Q: A glutamate on one loop of the target meets an arginine, a serine and a stretch of backbone from the starting nanobody. The target is small ribosomal subunit protein bS16 from the Parcubacteria group, and these are the two chains.

Target: MLIIRLQRVGRTNDPNYRLVVLDSKRAAKSGNFLEILGSYDPRKKRVALKNEQIKSWLLKGAQVSDTAHNLLVNAKIIESAKINVVKPPKKAAAAEAPKVT

Starting nanobody: QVQLVESGGGLVQAGGSLRLSCAASGSISIIDTMGWYRQAPGKQREVVATSDIYGNTDYADSVKGRFTISRDNDKNTVDLQMNNLKPEDTADYYCRASVRANHRISLIYWGQGTQVTVSS

In silico complex, binder last:
């Protein structure tokens, strides 16, 4: 199963992320990914994404983790409802509340 | 993959008309939304008009009554008829399409843009 997810690559108190595509069965055994699709620094709000490669993998049926999904929506690479990826709120009025369709 | 190619831009005098056309080509599944955006020098890109797959249209307030969007789902084209053009309509005009990848996700594509210049 192909999945696009964020992979943490920074130090413990300076987190940075890579967007990667991996085969979930093979990665569980070896830890390898197929391709780097971009980078994300949440503190500096820097996003660098390989737009055409990401679209190519999505057209091949790659699945997307919730945090990667929201990153792609925010970067305007895809259209979809955002997914709530924080701890389940106690019916808080979160600005990112999902719309089920 | 999908490519969007705009045409029809150019130089026109105020009060004149232009018709922009955008054709989508490539490996096209269903296109949810097609539309026109514009960006004037020194400004952010803004929506001009959109058309969804059901024929619902939406227009920026500044162009209502002057611009008409039309979409041909068989040819995967979207046109923008621009009448009574004003100098403030001067901008690069971009085609945007939202192409369905699966039941939850559509991919966003942009054209290269076509320049519209309205002289007074």
């Amino acid at each position: 199963m192909l999945i696009i997810r964020l992979q943490r690559v920074g130090r413990t108190n300076d987190p940075n992320y890579r967007l990667v595509v991996l085969d979930s069965k093979r990665a569980a055994k070896s830890g390898n990914f197929l391709e780097i699709l971009g980078s994300y620094d949440p503190r500096k709000k820097r996003v660098a994404l390989k737009n055409e490669q990401i679209k190519s993998w999505l057209l091949k049926g790659a699945q997307v983790s919730d945090t990667a999904h929201n990153l792609l929506v925010n970067a305007k690479i895809i259209e979809s409802a955002k997914i709530n990826v924080v701890k389940p709120p106690k019916k808080a009025a979160a600005a990112e509340a999902p719309k089920v369709t | 993959q999908v490519q969007l190619v705009e045409s029809g831009g150019g130089l026109v005098q105020a009060g004149g008309s232009l018709r922009l056309s955008c054709a989508a080509s490539g490996s096209i599944s269903i296109i949810d939304t097609m539309g026109w955006y514009r960006q004037a020098p020194g400004k952010q890109r803004e929506v001009v008009a959109t058309s969804d797959i059901y024929g619902n249209t939406d227009y920026a307030d500044s162009v209502k009554g002057r611009f008409t969007i039309s979409r041909d789902n068989d040819k995967n084209t979207v046109d923008l008829q621009m009448n009574n053009l004003k100098p403030e309509d001067t901008a690069d005009y971009y085609c945007r399409a939202s192409v369905r990848a699966n039941h939850r996700i559509s991919l966003i594509y942009w054209g290269q843009g076509t320049q519209v210049t309205v002289s007074s």

How do they fit together?

A: Every structure and outcome here is computed, with no measured affinity behind it. Numbering is sequential along each chain, not by an antibody scheme. The glutamate is the target's Glu79, and the nanobody reaches it with CDR3, its third binding loop. CDR3 runs along the target's loop from Lys76 to Ser80 and against a helix bearing Lys55, Leu58 and Leu59. Every edit falls in CDR3, and each variant is compared with the parent sequence, the best design up to that point.

Q: What happens with serine in place of Arg104 and lysine in place of Tyr109? The arginine's backbone hydrogen-bonds to the target's Ser80, and the tyrosine rests against the target's Lys55.

A: The pair is predicted to be very damaging, and no reliable binding arrangement emerges. Setting one lysine beside another may cause repulsion, though the two edits cannot be separated.

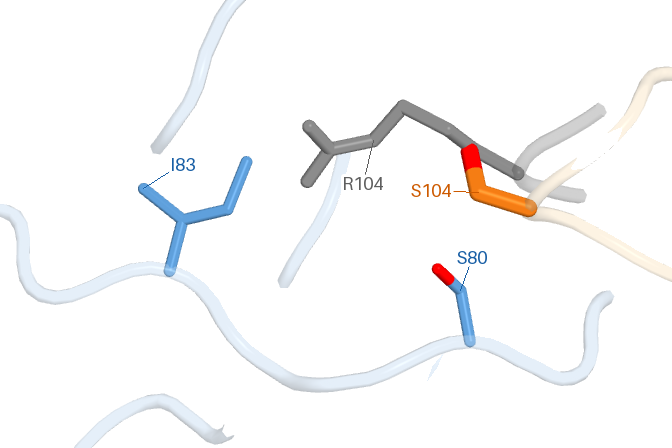
Serine in place of Arg104, overlaid on the parent's pose near the target's Ser80 and Ile83, with the old side chain gray, the new one orange and target residues blue. Dashes in these pictures mark polar contacts in a single prediction; the description keeps to bonds found in a majority of the models.

Q: Ser106 makes a backbone-to-backbone hydrogen bond with the target's Glu79. How does arginine fare there, with histidine in place of Tyr109?

A: This variant is far inferior by the score, and its placement on the target is uncertain. Histidine is smaller than tyrosine and may cover Lys55 less well, but either edit could be responsible.

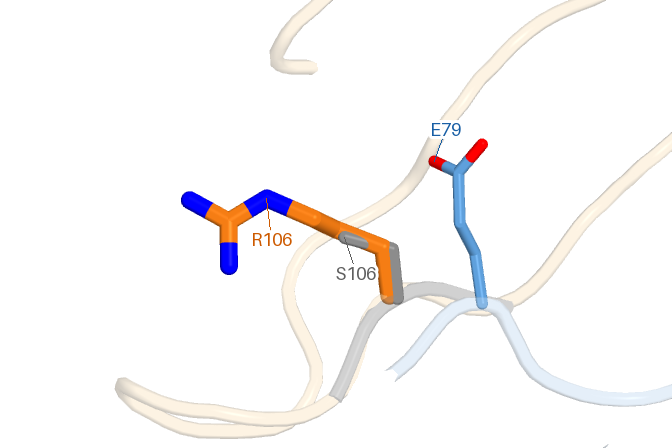
Arginine in place of Ser106, with the target's Glu79.

Q: What about glycine in place of Leu107, which lies against the target's Lys55, Leu58 and Leu59?

A: That edit alone is predicted to be severely damaging. The nanobody no longer has a dependable pose. Glycine removes a hydrophobic side chain and makes the backbone more flexible, and both changes probably loosen its fit against the helix.

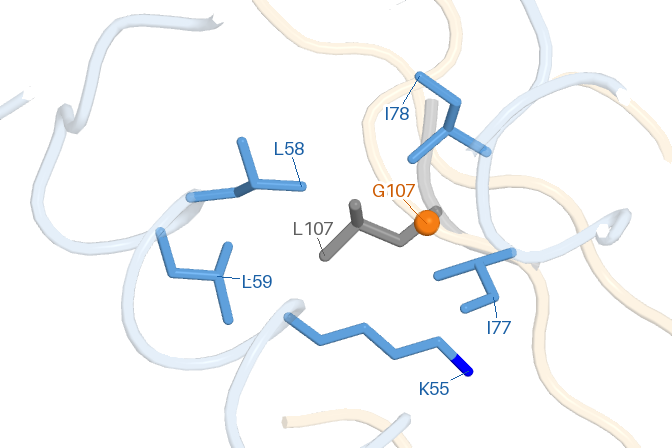
Glycine in place of Leu107, overlaid on the parent's pose by the target's Lys55, Leu58 and Leu59.

Q: Ala101 has no consistent contact with the target. What does leucine do in its place?

A: It is predicted to be advantageous, and this variant becomes the parent sequence. The new leucine settles on the target's Leu58 and Leu59, while the nanobody's Leu107 gives up its contact with Leu58. The longer side chain probably covers hydrophobic surface that alanine is too short to reach properly.

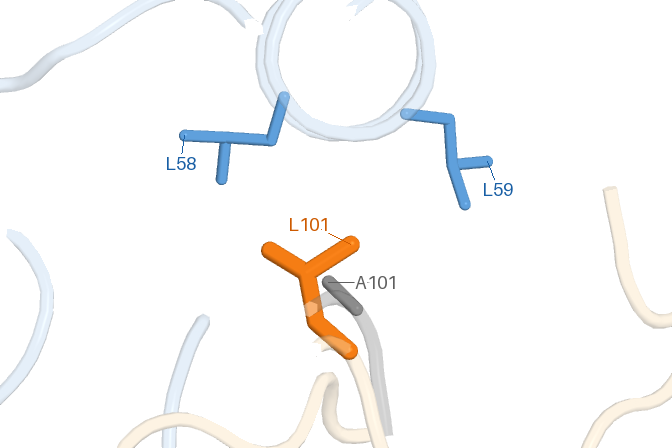
Leucine in place of Ala101, with the target's Leu58 and Leu59.

Q: Val99 also lacks a lasting contact. Suppose it becomes leucine, with threonine in place of Arg104, the partner of the target's Ser80?

A: The result is inferior by the score. Leu99 only grazes the target's Leu59, Thr104 keeps the backbone bond to Ser80, and the nanobody's Leu107 regains the target's Leu58. These contacts do not explain the decline.

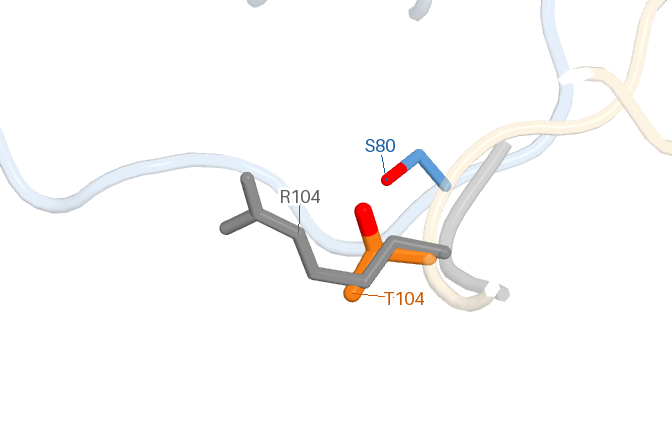
Threonine in place of Arg104, with the target's Ser80.

Q: Take arginine in place of Ser106, opposite the target's Glu79, with isoleucine in place of Tyr109, on the target's Lys55.

A: Together they are predicted to be highly damaging. Arg106 preserves the backbone bond, and the nanobody's Leu107 picks up the target's Ile77, but Ile109 hardly reaches Lys55. Losing the broad ring against lysine's hydrocarbon stem is a plausible cause.

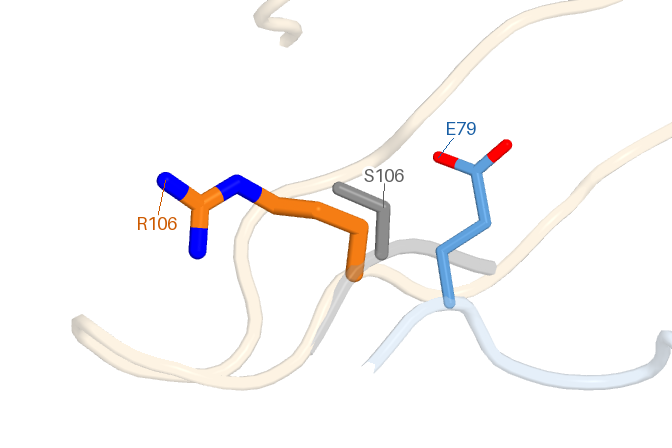
Arginine in place of Ser106, shown beside the target's Glu79.

Q: Arg96 forms a salt bridge with the target's Glu79, and Leu101 covers the target's Leu58 and Leu59. What if they become asparagine and alanine, respectively?

A: By the score, that is much inferior. Asn96 makes no regular contact, and Ala101 merely brushes the two leucines, although the nanobody's Leu107 returns to Leu58. Undoing the helpful leucine probably accounts for some of the loss, while the salt bridge's share is unknown.

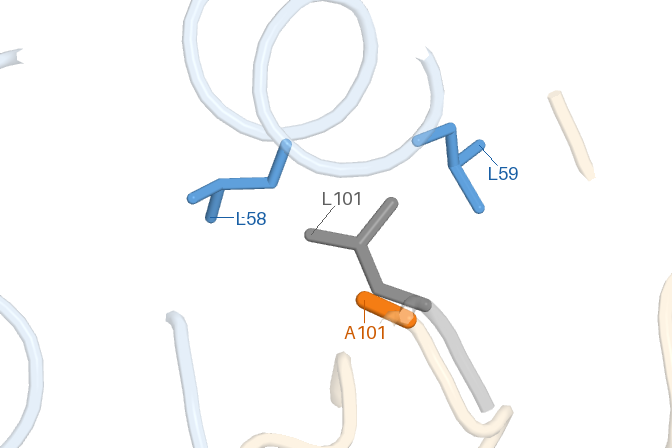
Alanine in place of Leu101, with the earlier nanobody overlaid on the new pose at the target's Leu58 and Leu59.

Q: And asparagine in place of Tyr109, with nothing else changed?

A: Replacing the ring that sits on the target's Lys55 is predicted to be damaging. Asn109 makes only glancing contact with that lysine. This isolates the position and suggests that a short, polar side chain cannot supply tyrosine's packing surface.

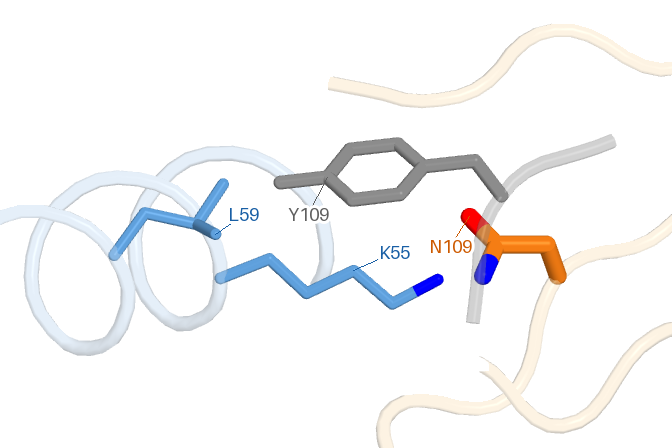
Asparagine in place of Tyr109, with the target's Lys55 and Leu59.

Q: Ser98 hydrogen-bonds to the target's Glu79. How does isoleucine do there, alongside leucine in place of Tyr109?

A: The combination is markedly inferior by the score and yields no trustworthy pose. Losing the tyrosine may contribute again, and isoleucine, which branches close to the backbone, may fit poorly at 98.

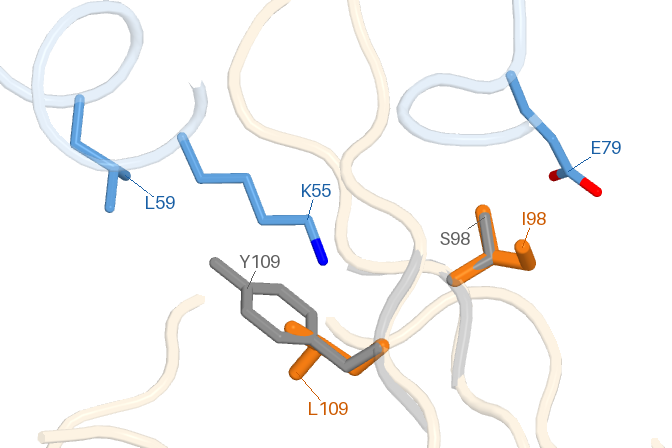
Leucine in place of Tyr109 and isoleucine in place of Ser98, overlaid on the parent's pose near the target's Lys55, Leu59 and Glu79.

Q: What of threonine in place of Arg104 together with arginine in place of Ser106? The old residues bond through their backbones to the target's Ser80 and Glu79.

A: This variant is superior by the score, so both edits enter the parent sequence. Both backbone bonds persist, leaving the gain unexplained by contacts. Positive charge nearer Glu79 may help, though neither edit is isolated. Earlier variants with Arg106 also lack Tyr109, which may account for their poor showing.

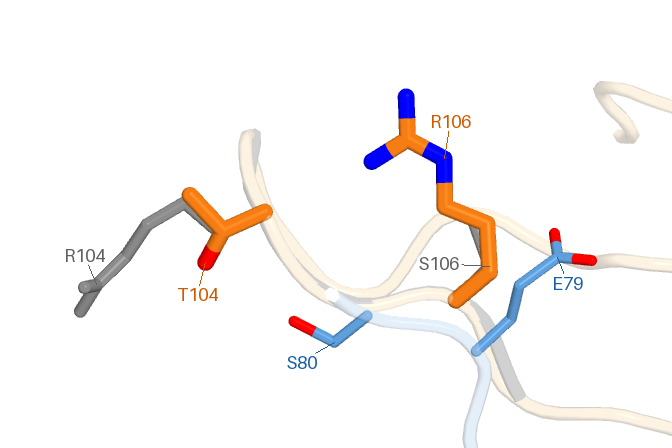
Arginine in place of Ser106 and threonine in place of Arg104, with the target's Glu79 and Ser80.

Q: Now consider glutamate in place of Leu101, on the target's two leucines, and lysine in place of Arg106, backbone-bonded to the target's Glu79.

A: The prediction is that they are strongly damaging, with no well-defined complex. Lysine retains the positive charge, so the likelier cause is glutamate's charge against a hydrophobic patch, though lysine is not tested alone.

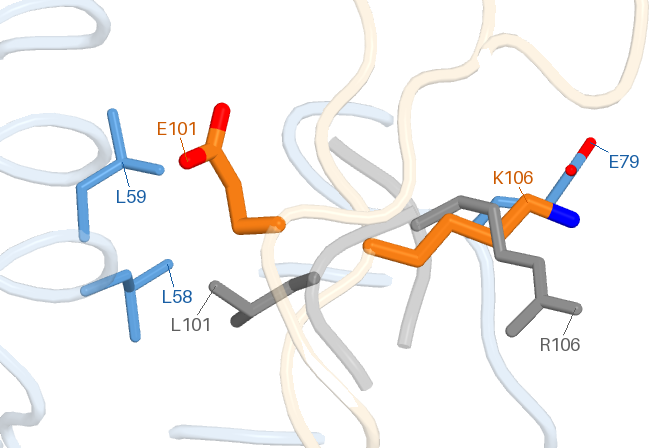
Lysine in place of Arg106 and glutamate in place of Leu101, overlaid on the parent's pose by the target's Leu58, Leu59 and Glu79.

Q: What follows from leucine in place of Ser98 and arginine in place of Thr104? The serine hydrogen-bonds to the target's Glu79, and the threonine's backbone to the target's Ser80.

A: The pair is predicted to be advantageous and is carried into the parent sequence. Leu98 leans on Glu79, while Arg104 keeps the Ser80 bond and also contacts the target's Thr101. The nanobody's Arg96 loses its salt bridge to Glu79. Added packing may outweigh the lost polar contacts, but the credit cannot be divided between the edits.

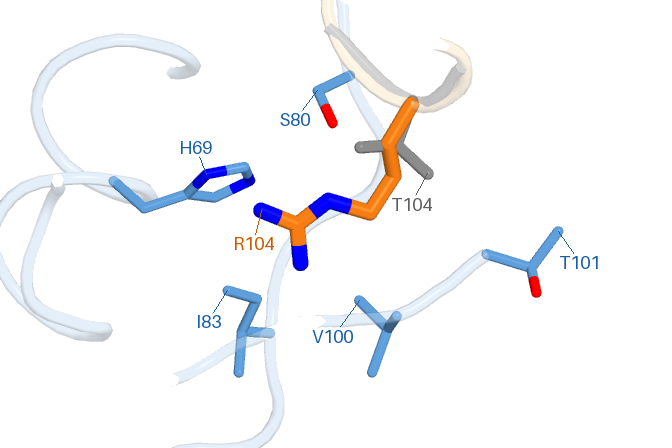
Arginine in place of Thr104, with the target's His69, Ser80, Ile83 and Thr101.

Q: Arg106 contacts the target's Glu79 through its backbone. What happens with serine back in its place?

A: That single edit is far inferior by the score. The backbone bond survives, so the contacts offer no explanation, yet the side chain evidently matters in this parent sequence. Arginine may supply a longer-range attraction to Glu79 or help shape CDR3.

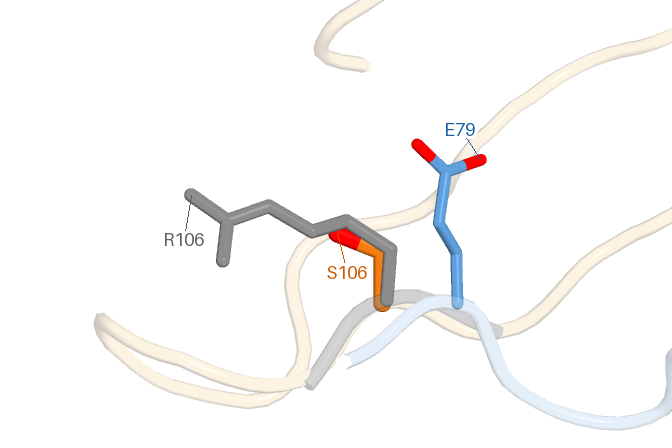
Serine in place of Arg106, with the target's Glu79.

Q: Leu107 now touches the target's Lys55 and Leu59. How does phenylalanine compare?

A: It is predicted to be damaging. The ring keeps both contacts and adds the target's Leu58 and Ile78, so touching more residues is no guarantee of a better design. Its rigid bulk may fit this space less comfortably than leucine.

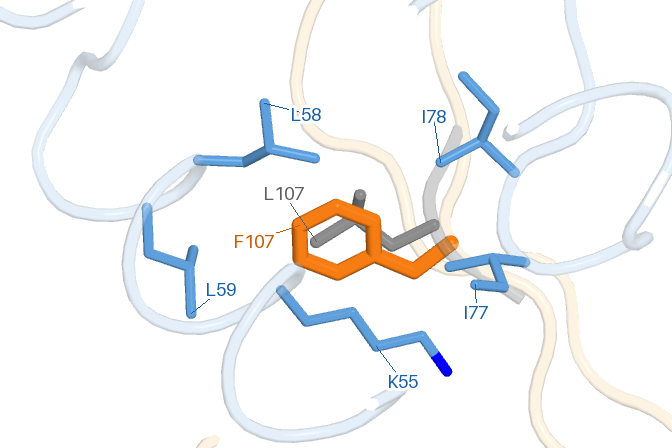
Phenylalanine in place of Leu107, among the target's Lys55, Leu58, Leu59, Ile77 and Ile78.

Q: And tyrosine in place of Arg106, across from the target's Glu79?

A: The score puts it down as greatly inferior. Once more the backbone bond remains. Since a small and a large neutral residue both do poorly, size alone seems insufficient, and arginine's charge may be what counts.

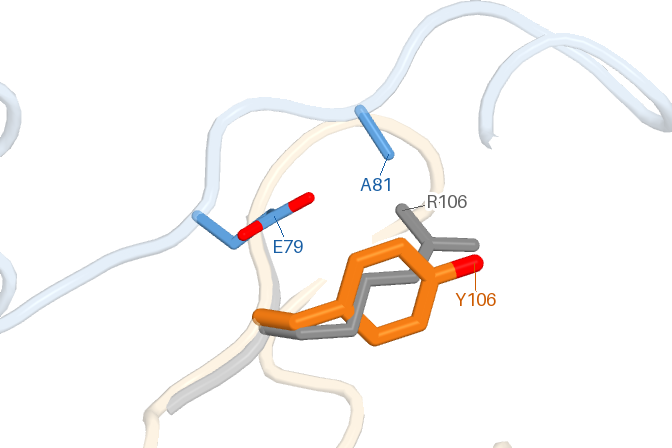
Tyrosine in place of Arg106, with the earlier nanobody overlaid on the new pose near the target's Glu79 and Ala81.

Q: Arg104 contacts the target's Ser80 and Thr101, and Leu107 the target's Lys55 and Leu59. What about tyrosine at 104 and glutamine at 107?

A: These edits are predicted to be very damaging, and the nanobody finds no convincing position. Glutamine's polar amide probably suits the hydrophobic helix face poorly, though the tyrosine may contribute too.

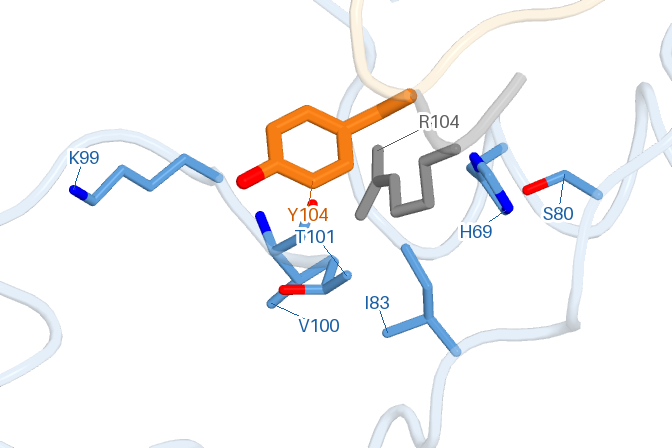
Tyrosine in place of Arg104, overlaid on the parent's pose near the target's His69, Ser80, Ile83 and Thr101.

Q: What does tyrosine alone do in place of Leu107, against the same Lys55 and Leu59?

A: It is far inferior by the score. Unlike phenylalanine, it leaves the pose unresolved. The extra hydroxyl may add crowding or lack a hydrogen-bond partner in hydrophobic surroundings.

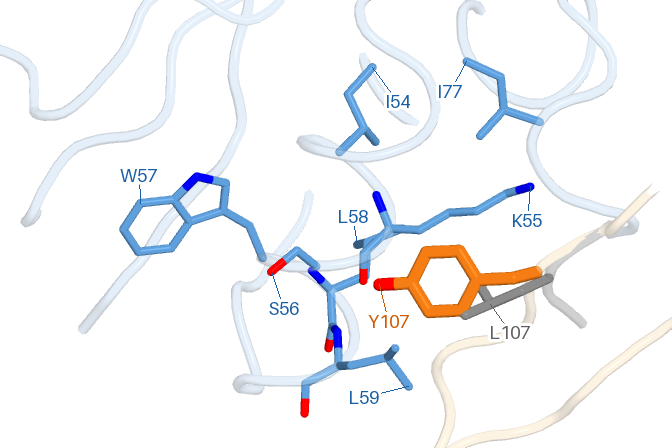
Tyrosine in place of Leu107, overlaid on the parent's pose by the target's Lys55, Leu58, Leu59 and Ile77.

Q: Suppose isoleucine takes the place of Leu101, on the target's Leu58 and Leu59, and leucine that of Arg106, by the target's Glu79?

A: This is predicted to be severely damaging, and no binding mode is secure. Removing the arginine could suffice, judging by serine and tyrosine at 106, so whether isoleucine is tolerated at 101 stays open.

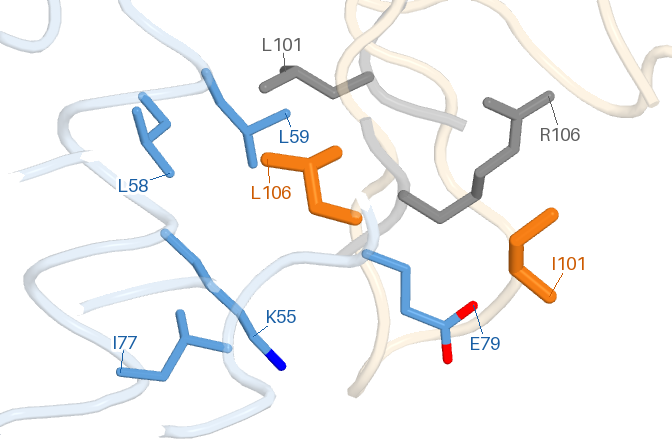
Leucine in place of Arg106 and isoleucine in place of Leu101, with the target's Leu58, Leu59 and Glu79.

Q: Ile105 nestles against the target's His69 and Ile78. How does histidine fare there, with tyrosine in place of Leu107 on the helix?

A: The variant is much inferior by the score, again without a reliable pose. Tyr107 does this by itself, so little can be inferred about histidine.

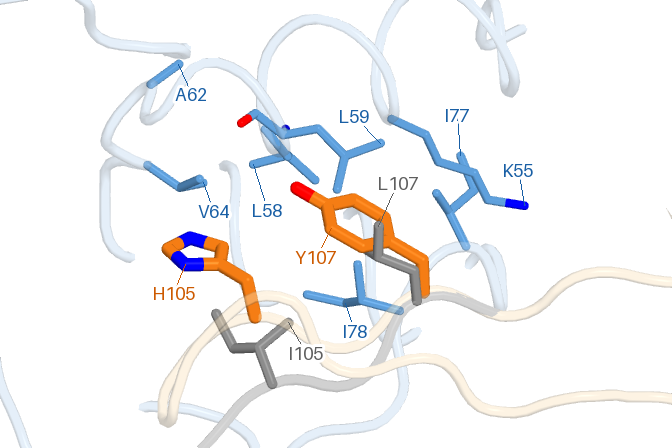
Tyrosine in place of Leu107 and histidine in place of Ile105, overlaid on the parent's pose near the target's Lys55, Leu59 and Ile78.

Q: Which design is best overall?

A: It is the one with leucine in place of Ser98, leucine in place of Ala101 and arginine in place of Ser106, with position 104 back at its original arginine. It is far superior to the start by the score, and its interface is predicted with confidence.

Final nanobody: QVQLVESGGGLVQAGGSLRLSCAASGSISIIDTMGWYRQAPGKQREVVATSDIYGNTDYADSVKGRFTISRDNDKNTVDLQMNNLKPEDTADYYCRALVRLNHRIRLIYWGQGTQVTVSS

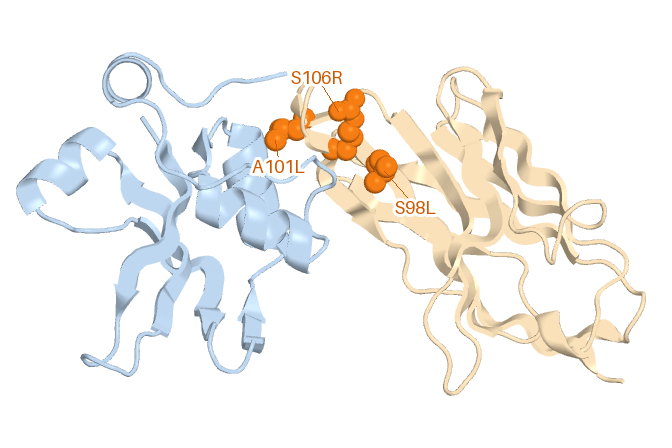
The whole final complex, with the target pale blue, the nanobody pale orange and the side chains that differ from the start as orange spheres.

Q: What does this target want from a binder?

A: The predictions favor hydrophobic cover for the target's helix at Lys55, Leu58 and Leu59, supplied by leucines at nanobody positions 101 and 107 and the ring of Tyr109. Along the target's loop they favor backbone hydrogen bonds, from the nanobody's 104 to Ser80, 106 to Glu79 and 108 to Ile77, with arginine specifically at 106. Leu98 and Arg104 are favored as a pair, even without the Arg96 salt bridge.

The nanobody's Ile105 and Ile108 add packing around the target's Ile78, and its framework Gln1 bonds to the backbone of the target's Glu52, but none of these three is tested alone.

The predictions argue against glycine or aromatic rings at 107, serine or tyrosine at 106, and giving up Tyr109. On weaker evidence from paired edits, they also discourage charged or polar side chains facing the target's two leucines.